Substitutions in an antibody Fv modelled against a tRNA methyltransferase

The starting design is an antibody Fv whose heavy-chain and light-chain loops rest on a loop-rich face of the tRNA (guanine-N(7)-)-methyltransferase of Mesomycoplasma hyopneumoniae. All structures and outcomes are computed, so a prediction, and never a laboratory measurement, settles each ranking.

Target: MRLRNIPDALERIQNQNLLVKTPWNIDDSWIIEIGMGKGKMISQLAFDNPNKNFLGVEKYPSAAVKSIKYVKKYNLSNFFILISDAKDLLDQIKGKANTIWLTFPDPWPKNRHYKRRLTYKDFLKIYANLLVKDGILKLKTDNLKFFEFSIESLKENGWKITYQTNDLHNSLVNSSNIKTTYEEKWVNLNYKIHYLEAIFI

Starting design: VH: QVQLVQSGAEVKKPGSSVKVSCKASGGDDDNSYIIWVRQAPGQGLEWMGRISTFNGITNYAQKFQGRVTITADKSTTTAYMELSSLRSEDTAVYYCARGDLQKPPTGPDDWGQGTLVTVSS VL: DIQMTQSPSTLSASVGDRVTITCRASQSISSYLAWYQQKPGKAPKLLIYKASKLQSGVPSRFSGSGSGTEFTLTISSLQPDDFATYYCQQLYALPFTFGQGTKLEIK

Here is the predicted structure of the unmutated complex.
Amino acid sequence: MRLRNIPDALERIQNQNLLVKTPWNIDDSWIIEIGMGKGKMISQLAFDNPNKNFLGVEKYPSAAVKSIKYVKKYNLSNFFILISDAKDLLDQIKGKANTIWLTFPDPWPKNRHYKRRLTYKDFLKIYANLLVKDGILKLKTDNLKFFEFSIESLKENGWKITYQTNDLHNSLVNSSNIKTTYEEKWVNLNYKIHYLEAIFI
Amino acid sequence: QVQLVQSGAEVKKPGSSVKVSCKASGGDDDNSYIIWVRQAPGQGLEWMGRISTFNGITNYAQKFQGRVTITADKSTTTAYMELSSLRSEDTAVYYCARGDLQKPPTGPDDWGQGTLVTVSS
Amino acid sequence: DIQMTQSPSTLSASVGDRVTITCRASQSISSYLAWYQQKPGKAPKLLIYKASKLQSGVPSRFSGSGSGTEFTLTISSLQPDDFATYYCQQLYALPFTFGQGTKLEIK
């Protein structure tokens, strides 16, 4: 998973007035996507839900800058970007969101890298502190081993899985699913997308 | 608490344009929607559009798309609504209102006093 | 556009009456509905947001309920200051449309 460097990406995002000023205040009208990538899914969600606010968190400006085309296409006033590592979010965000999305996070397949996975316990503690009571953590991934790790990690760290499927696109919840650019590629190649929803108890 | 003060009443001829101002004072103006709503005589409220004071992005009701332009000047904390190609049915009181950008389902809770625009030949 | 339909269009009532005004949406709007009060020559005043939450400074005799497509505003004991026109507004989808209004008149 290699991202091409776009040297002026951060400046371009700033010039579009998309970067939040930290610490940023949120409430239960907010949806957060961690690892927003190019922003296709979060931008469509923002267009379809003008009564809610959407915060895309991305470590790499070169990925996030690609969302500018969706902001212009959809004329989005309710989409915001935070350039940050997920580990730092409690210093960056004040308040609690309704929903957190993890969309196709890096699986870090080598066992020695397990602490880098976005469903490792350290990150799950961050998400629990960023969600309202009964707020939902949602995960989409094409990687079965990462999905299995995530299920175990959630169960071990005080989360209840309220829904899961190994084949999102043939499930009843697919009617509300919005595909990422990455997701469209894998569905066109007949890969299955795994999905879960969880709440912190 | 934000106060919104609008420009005064105007009389316009058909085919012309009107530009109504809305100056905000007090409160936090960095994270707001400024919303424009009109009310024809004896009629209900009609949502026209909004602007984010954070990113300058506008949304317009389809009915007004192409005729309405909403702008904001952060240095003067003033928003403007311009409606072009005026007709007699555009005669109305035009309101600006402020909504909280960070809490959009709340609805606007601060309103300007209204500006009467009369379109007559 | 989501159409908001209020009923009744006009309501006559006496001080002390319990009054109910209904707002119906042409599609589900979840709970994203606000209620406003407007007196002649004045700007609207927000009363209720998210269908049931009372705005700060609004008397507790006002209440709201409903979700989906059907919503009500209730005034539990009508006061002289409550004679006005009432509007609902959906805040679910752009444009954020209003109902046509309900005029509450003294009997």

Residues are numbered sequentially along each chain. Heavy-chain CDR-H2 lies along the target's N75–S77 loop, with R50 and N59 both hydrogen bonding to target S77, while heavy-chain F54 rests against target W24 and F80. CDR-H3 reaches target W24, N25, S29, W30, N51, N53 and F80. Light-chain Y32, L94 and F96 cover target P50 and N51, and light-chain K50 forms a salt bridge with target D28. Each variant is built from and compared with the best design so far, called the template.

1. Heavy-chain Q102N, in CDR-H3, ranks lower than the starting design. The glutamine lies against target W24 and W30, hydrogen bonds to the backbone of target N25, and bonds through its own backbone to W30. Asparagine keeps both hydrogen bonds but loses the packing against the two tryptophans. Being one methylene shorter, it probably supplies the polar group without enough surface to cover the rings. The template keeps glutamine.

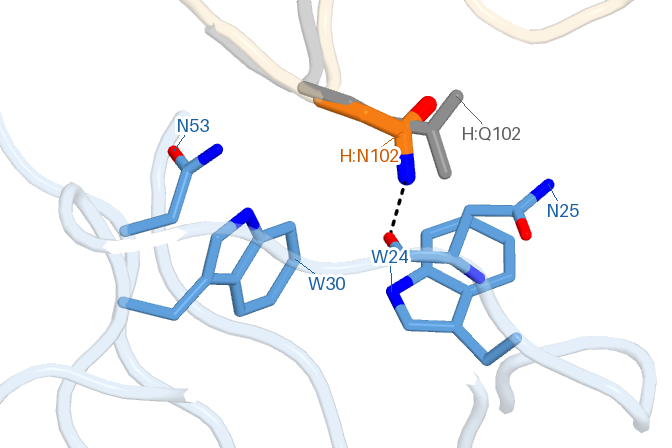
Heavy-chain Q102N beside target W24, N25, W30 and N53, with the old side chain gray, the new one orange and the target's residues blue. In every panel, a dashed line is a polar contact in that particular model; only those that persist from model to model count as bonds in the text.

2. A variant combining heavy-chain I57L and P105F with light-chain K50D ranks far lower. In the template, heavy-chain I57 lies along target N75, L76 and S77, heavy-chain P105 meets target N51, and light-chain K50 pairs with target D28. The variant cannot be placed reliably, so its contacts are unknown. Aspartate would put one negative charge near another, a plausible penalty, but the reshaped side chain at 57 or the bulky ring at 105 could also be responsible. All three are discarded.

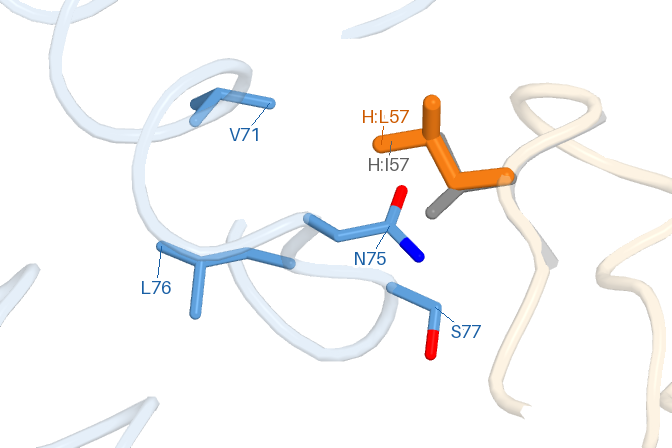
Heavy-chain I57L with target V71, N75, L76 and S77.

3. Heavy-chain P104L, together with light-chain Y32W and L94T, also ranks far below the template. The original residues touch target S29, N51 and P50, respectively, and the prediction finds no dependable arrangement for their replacements. Two substitutions add bulk, while the third puts a shorter, more polar side chain next to the target's proline ring. Crowding or lost nonpolar contact could explain the fall, and none of the three is kept.

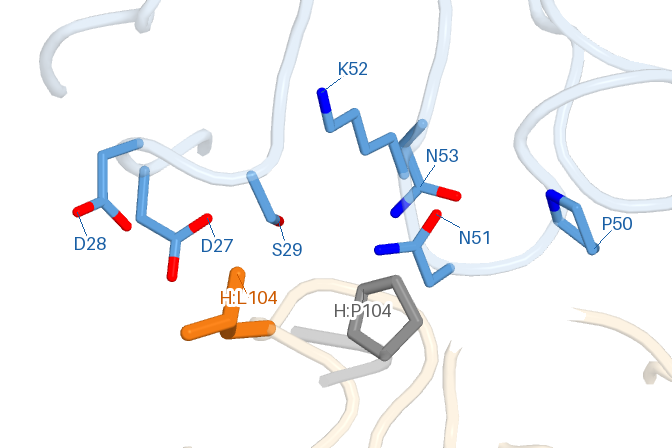
Heavy-chain P104L, overlaid on the template's pose, with target D27, D28, S29 and P50 through N53.

4. With heavy-chain N55P and L101P and light-chain L94G, the ranking drops sharply. In the template, heavy-chain N55 touches target N17, heavy-chain L101 contacts target F80 and makes a backbone hydrogen bond to target N53, and light-chain L94 covers target P50. The variant's position is too uncertain to read. Proline restricts a loop and removes a backbone NH, and glycine removes a side chain altogether, so any of these might disturb the fit. The template stands.

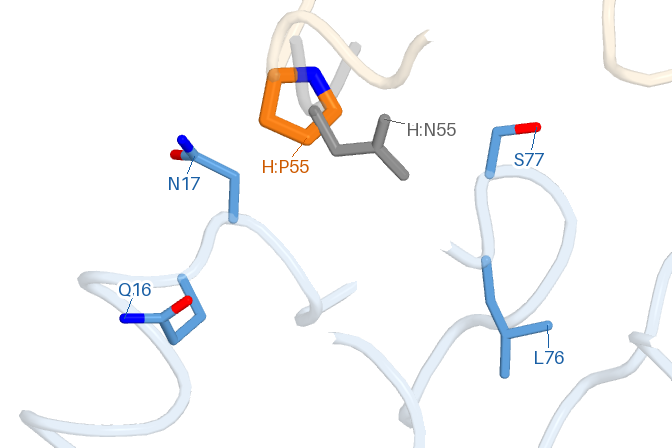
Heavy-chain N55P, superposed on the template's pose, near target Q16, N17, L76 and S77.

5. Light-chain F96E, in CDR-L3, ranks much lower on its own. The phenylalanine sits against target P50, and with glutamate there is no longer a trustworthy model of the complex. Aromatic rings pair well with proline, whereas a carboxylate is costly to shield from water without a partner. This spot therefore appears to need a nonpolar surface, and phenylalanine stays.

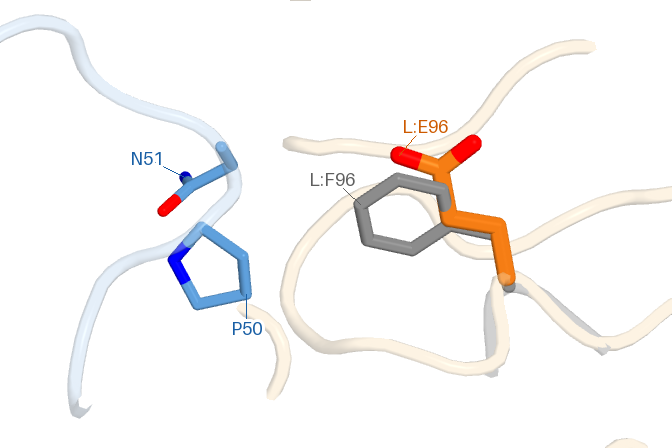
Light-chain F96E, laid onto the template's pose, with target P50 and N51.

6. Heavy-chain P104S, in CDR-H3, ranks higher. Proline simply rests against target S29. Serine makes a backbone hydrogen bond to S29 and a further hydrogen bond to the backbone of target N51, and neighbouring heavy-chain K103 gains a backbone bond to target N53. Replacing proline frees a backbone NH and adds a small hydroxyl group, which likely lets the loop pair with this polar patch. The variant becomes the template.

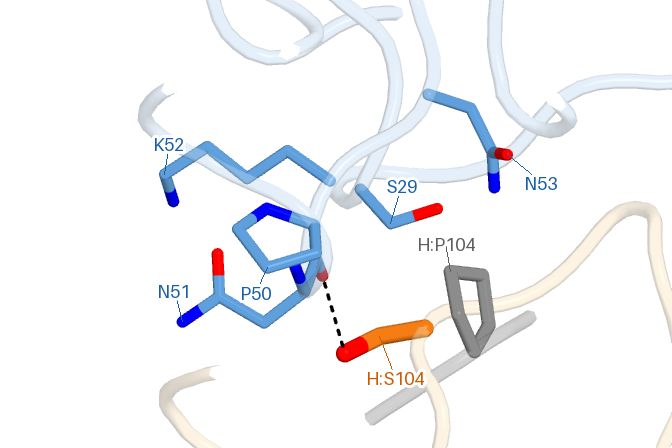
Heavy-chain P104S among target S29, P50, N51, K52 and N53.

7. Heavy-chain T106S leaves the ranking about where it was. Neither threonine nor serine makes a persistent contact with the target from this CDR-H3 position, so the lost methyl group seems to matter little here. Threonine is retained.

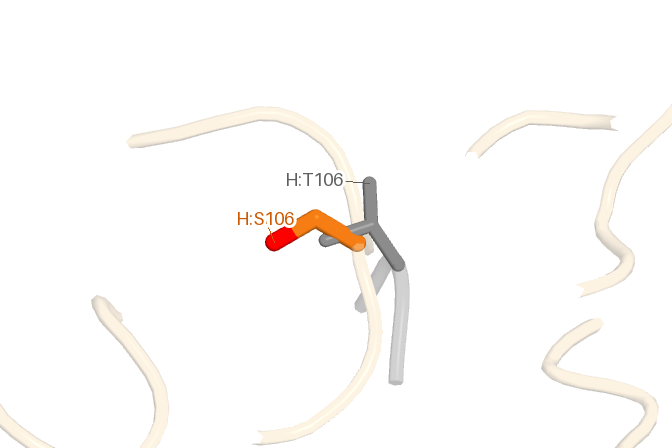
Heavy-chain T106S, with no target residue near enough to be drawn.

8. The combination of heavy-chain N31F and S104E with light-chain F96W ranks far lower. In the template, heavy-chain N31 of CDR-H1 meets target W24, heavy-chain S104 bonds to target S29 and N51, and light-chain F96 only grazes target P50. No reliable pose emerges for the variant. All three replacements are larger, and glutamate also brings negative charge near target D27 and D28. Crowding and repulsion are both possible, though neither is isolated, and the template is unchanged.

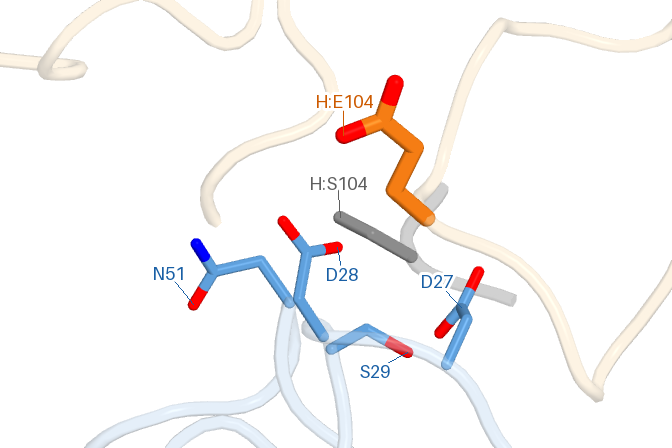
Heavy-chain S104E with target D27, D28, S29 and N51.

9. Heavy-chain N55T, in CDR-H2, ranks roughly level with the template. Asparagine lies against target N17, whereas threonine makes only glancing contact with target Q16, N17 and F80. Next door, heavy-chain F54 trades contact with target L18 for L19. The position seems to accept either small polar residue, and asparagine remains.

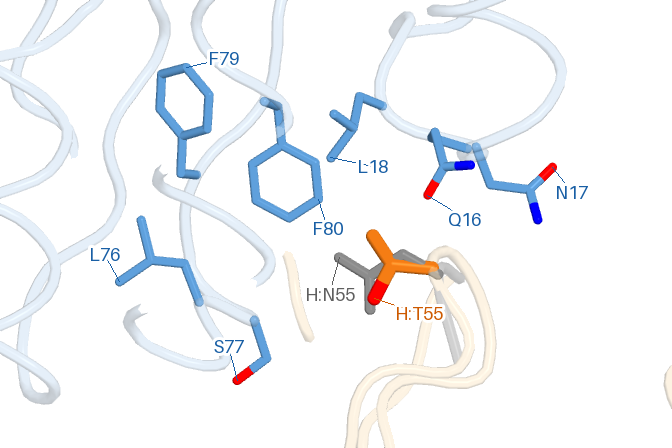
Heavy-chain N55T near target Q16, N17, L18, L76, S77, F79 and F80.

10. Light-chain Y92K, in CDR-L3, ranks above the template. Tyrosine just brushes target P50 and N51, and lysine is similarly peripheral, brushing these and target N49, so its own contacts do not explain the gain. Two hydrogen bonds appear elsewhere, from the backbone of light-chain L91 to target N51 and from heavy-chain Y33 to target S77. Exchanging the ring for a flexible side chain may let nearby residues settle better. Lysine is carried forward.

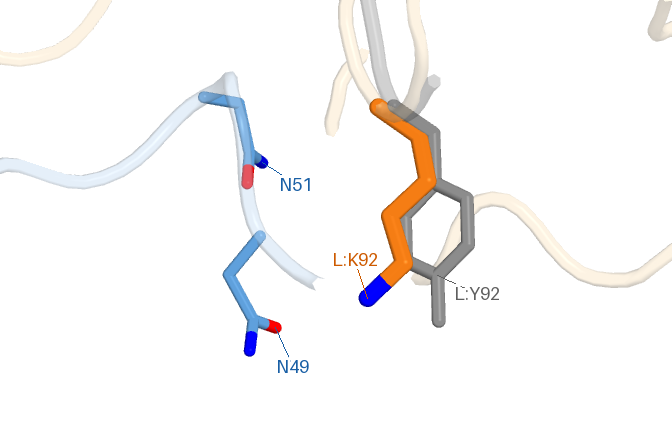
Light-chain Y92K beside target N49 and N51.

11. A variant carrying heavy-chain R50I and K103Y and light-chain L94V falls far lower in the ranking. In the template, heavy-chain R50 hydrogen bonds to target S77, heavy-chain K103 lies against target D27, and light-chain L94 contacts target P50. The new complex is too uncertain to inspect. Isoleucine cannot replace the arginine's hydrogen bond, tyrosine removes a positive charge beside an aspartate, and valine has less reach than leucine. Any could contribute, and all are dropped.

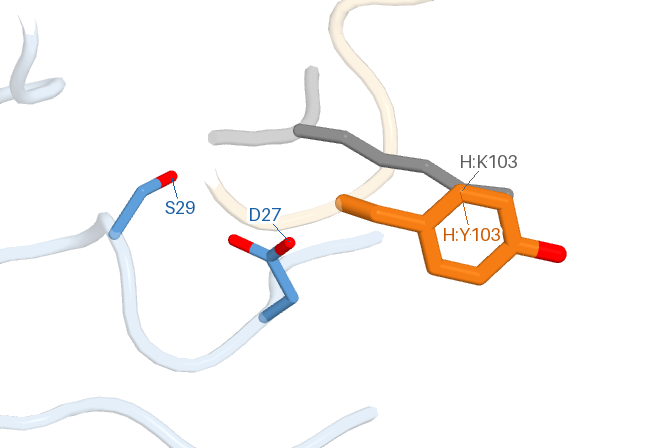
Heavy-chain K103Y, placed on the template's pose, with target D27 and S29.

12. Heavy-chain D100S, Q102P and G107I, all in CDR-H3, together rank higher. Positions 100 and 107 have no lasting target contact before or after. At 102, proline gives up the glutamine's contact with target W24 and its bond to N25, but nestles against target N25, I26, D27 and W30, with backbone hydrogen bonds to S29, W30 and N53. Heavy-chain Y33 exchanges a hydrogen bond to target S77 for one to N53, heavy-chain R50 gains a bond to the backbone of target P50, and heavy-chain S52 meets S77. Heavy-chain T58 and L101 lose their backbone bonds to target N75 and N53, respectively. A compact ring that fills this niche and stiffens the loop is an attractive explanation, but the other two substitutions could shape the loop too. All three enter the template.

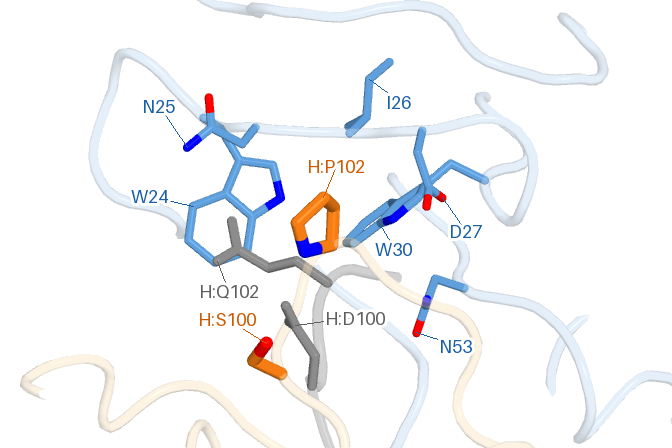
Heavy-chain Q102P and D100S with target W24, N25, I26, D27, W30 and N53.

13. Heavy-chain N59S, in CDR-H2, ranks lower. Asparagine hydrogen bonds to target S77 and the backbone of target N75, while serine holds no steady contact. Heavy-chain T58 regains its backbone bond to N75, but heavy-chain Y33 and S52 lose their packing against S77, and heavy-chain N55 parts from target N17. Serine is probably too short to bridge the target loop, so asparagine is kept.

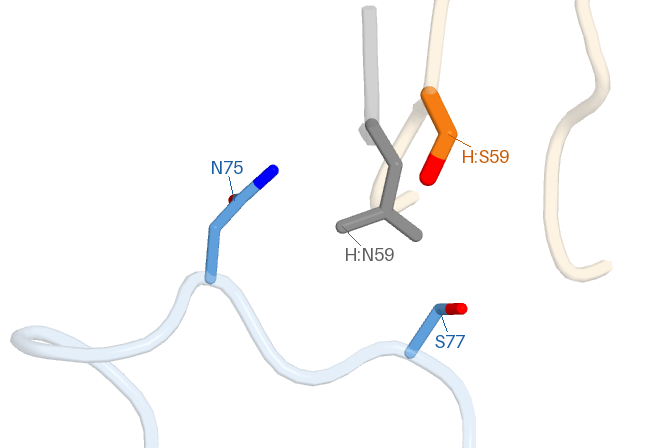
Heavy-chain N59S with target N75 and S77.

14. Heavy-chain R50W, P102R and K103H together rank far lower. Tryptophan at 50 only skims target P50 and S77, where arginine made hydrogen bonds. Arginine at 102 lies against target W24 and N25 and keeps the backbone bond to W30, but loses the proline's packing against I26, D27 and W30 and its bonds to S29 and N53. Histidine at 103 makes only slight contacts and lacks the lysine's backbone bond to target N53. Several earlier bonds return, including that of heavy-chain L101 to N53, while heavy-chain S52 and F54 lose contact with target S77 and V20, respectively. The losses apparently outweigh the gains, though no one substitution can be blamed, and the template is retained.

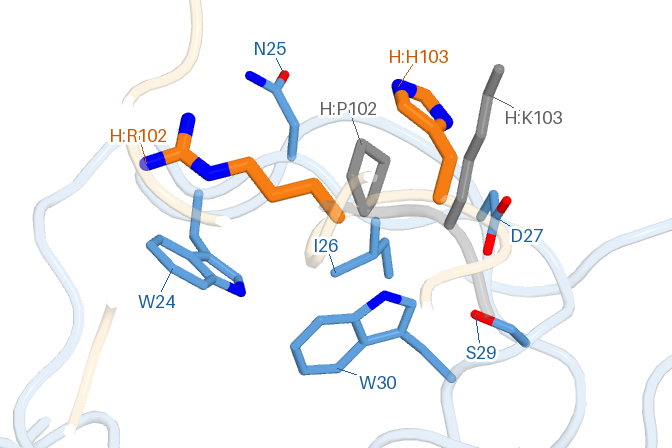
Heavy-chain P102R and K103H with target W24, N25, I26, D27, S29 and W30.

The best design overall is variant 12, which carries heavy-chain D100S, Q102P, P104S and G107I and light-chain Y92K. It ranks far higher than the starting design, and its interface is predicted with confidence.

Final design: VH: QVQLVQSGAEVKKPGSSVKVSCKASGGDDDNSYIIWVRQAPGQGLEWMGRISTFNGITNYAQKFQGRVTITADKSTTTAYMELSSLRSEDTAVYYCARGSLPKSPTIPDDWGQGTLVTVSS VL: DIQMTQSPSTLSASVGDRVTITCRASQSISSYLAWYQQKPGKAPKLLIYKASKLQSGVPSRFSGSGSGTEFTLTISSLQPDDFATYYCQQLKALPFTFGQGTKLEIK

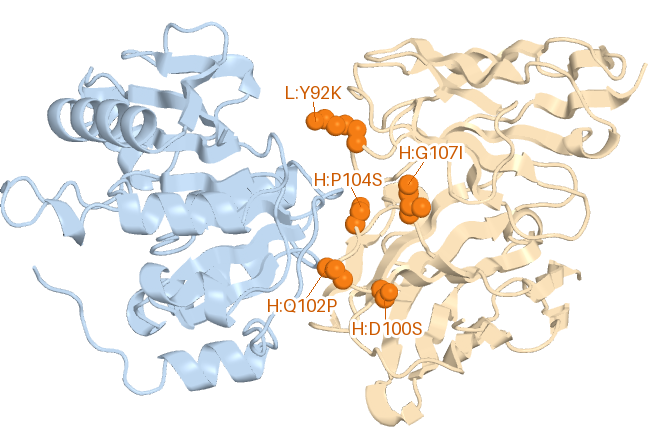
The whole final complex, with the target pale blue, the binder pale orange and the side chains that differ from the start as orange spheres.

Along the target's N75–S77 loop, the predictions favor polar side chains long enough to reach their partners. Heavy-chain N59 has direct support, and heavy-chain R50 is supported by its contacts and by variants with several substitutions. Nonpolar heavy-chain I57 lies along the same loop, and heavy-chain F54 and L101 cover target W24 and F80.

Around target S29, W30 and N51–N53, the predictions favor a closely fitting CDR-H3 that offers backbone hydrogen bonds, with a small polar serine at heavy-chain 104. Heavy-chain 102 appears to need a side chain that lies against W30, as glutamine and proline do and asparagine and arginine do not.

On the light-chain side, the favored design keeps nonpolar L94 and aromatic F96 over target P50 and positive K50 opposite target D28, with lysine preferred to tyrosine at 92. The clearest things to avoid are glutamate at light-chain 96 and shortening heavy-chain N59 to serine or Q102 to asparagine. Added bulk at heavy-chain 104 and negative charge near target D27 and D28 also look unfavorable, although they were tested only alongside other substitutions.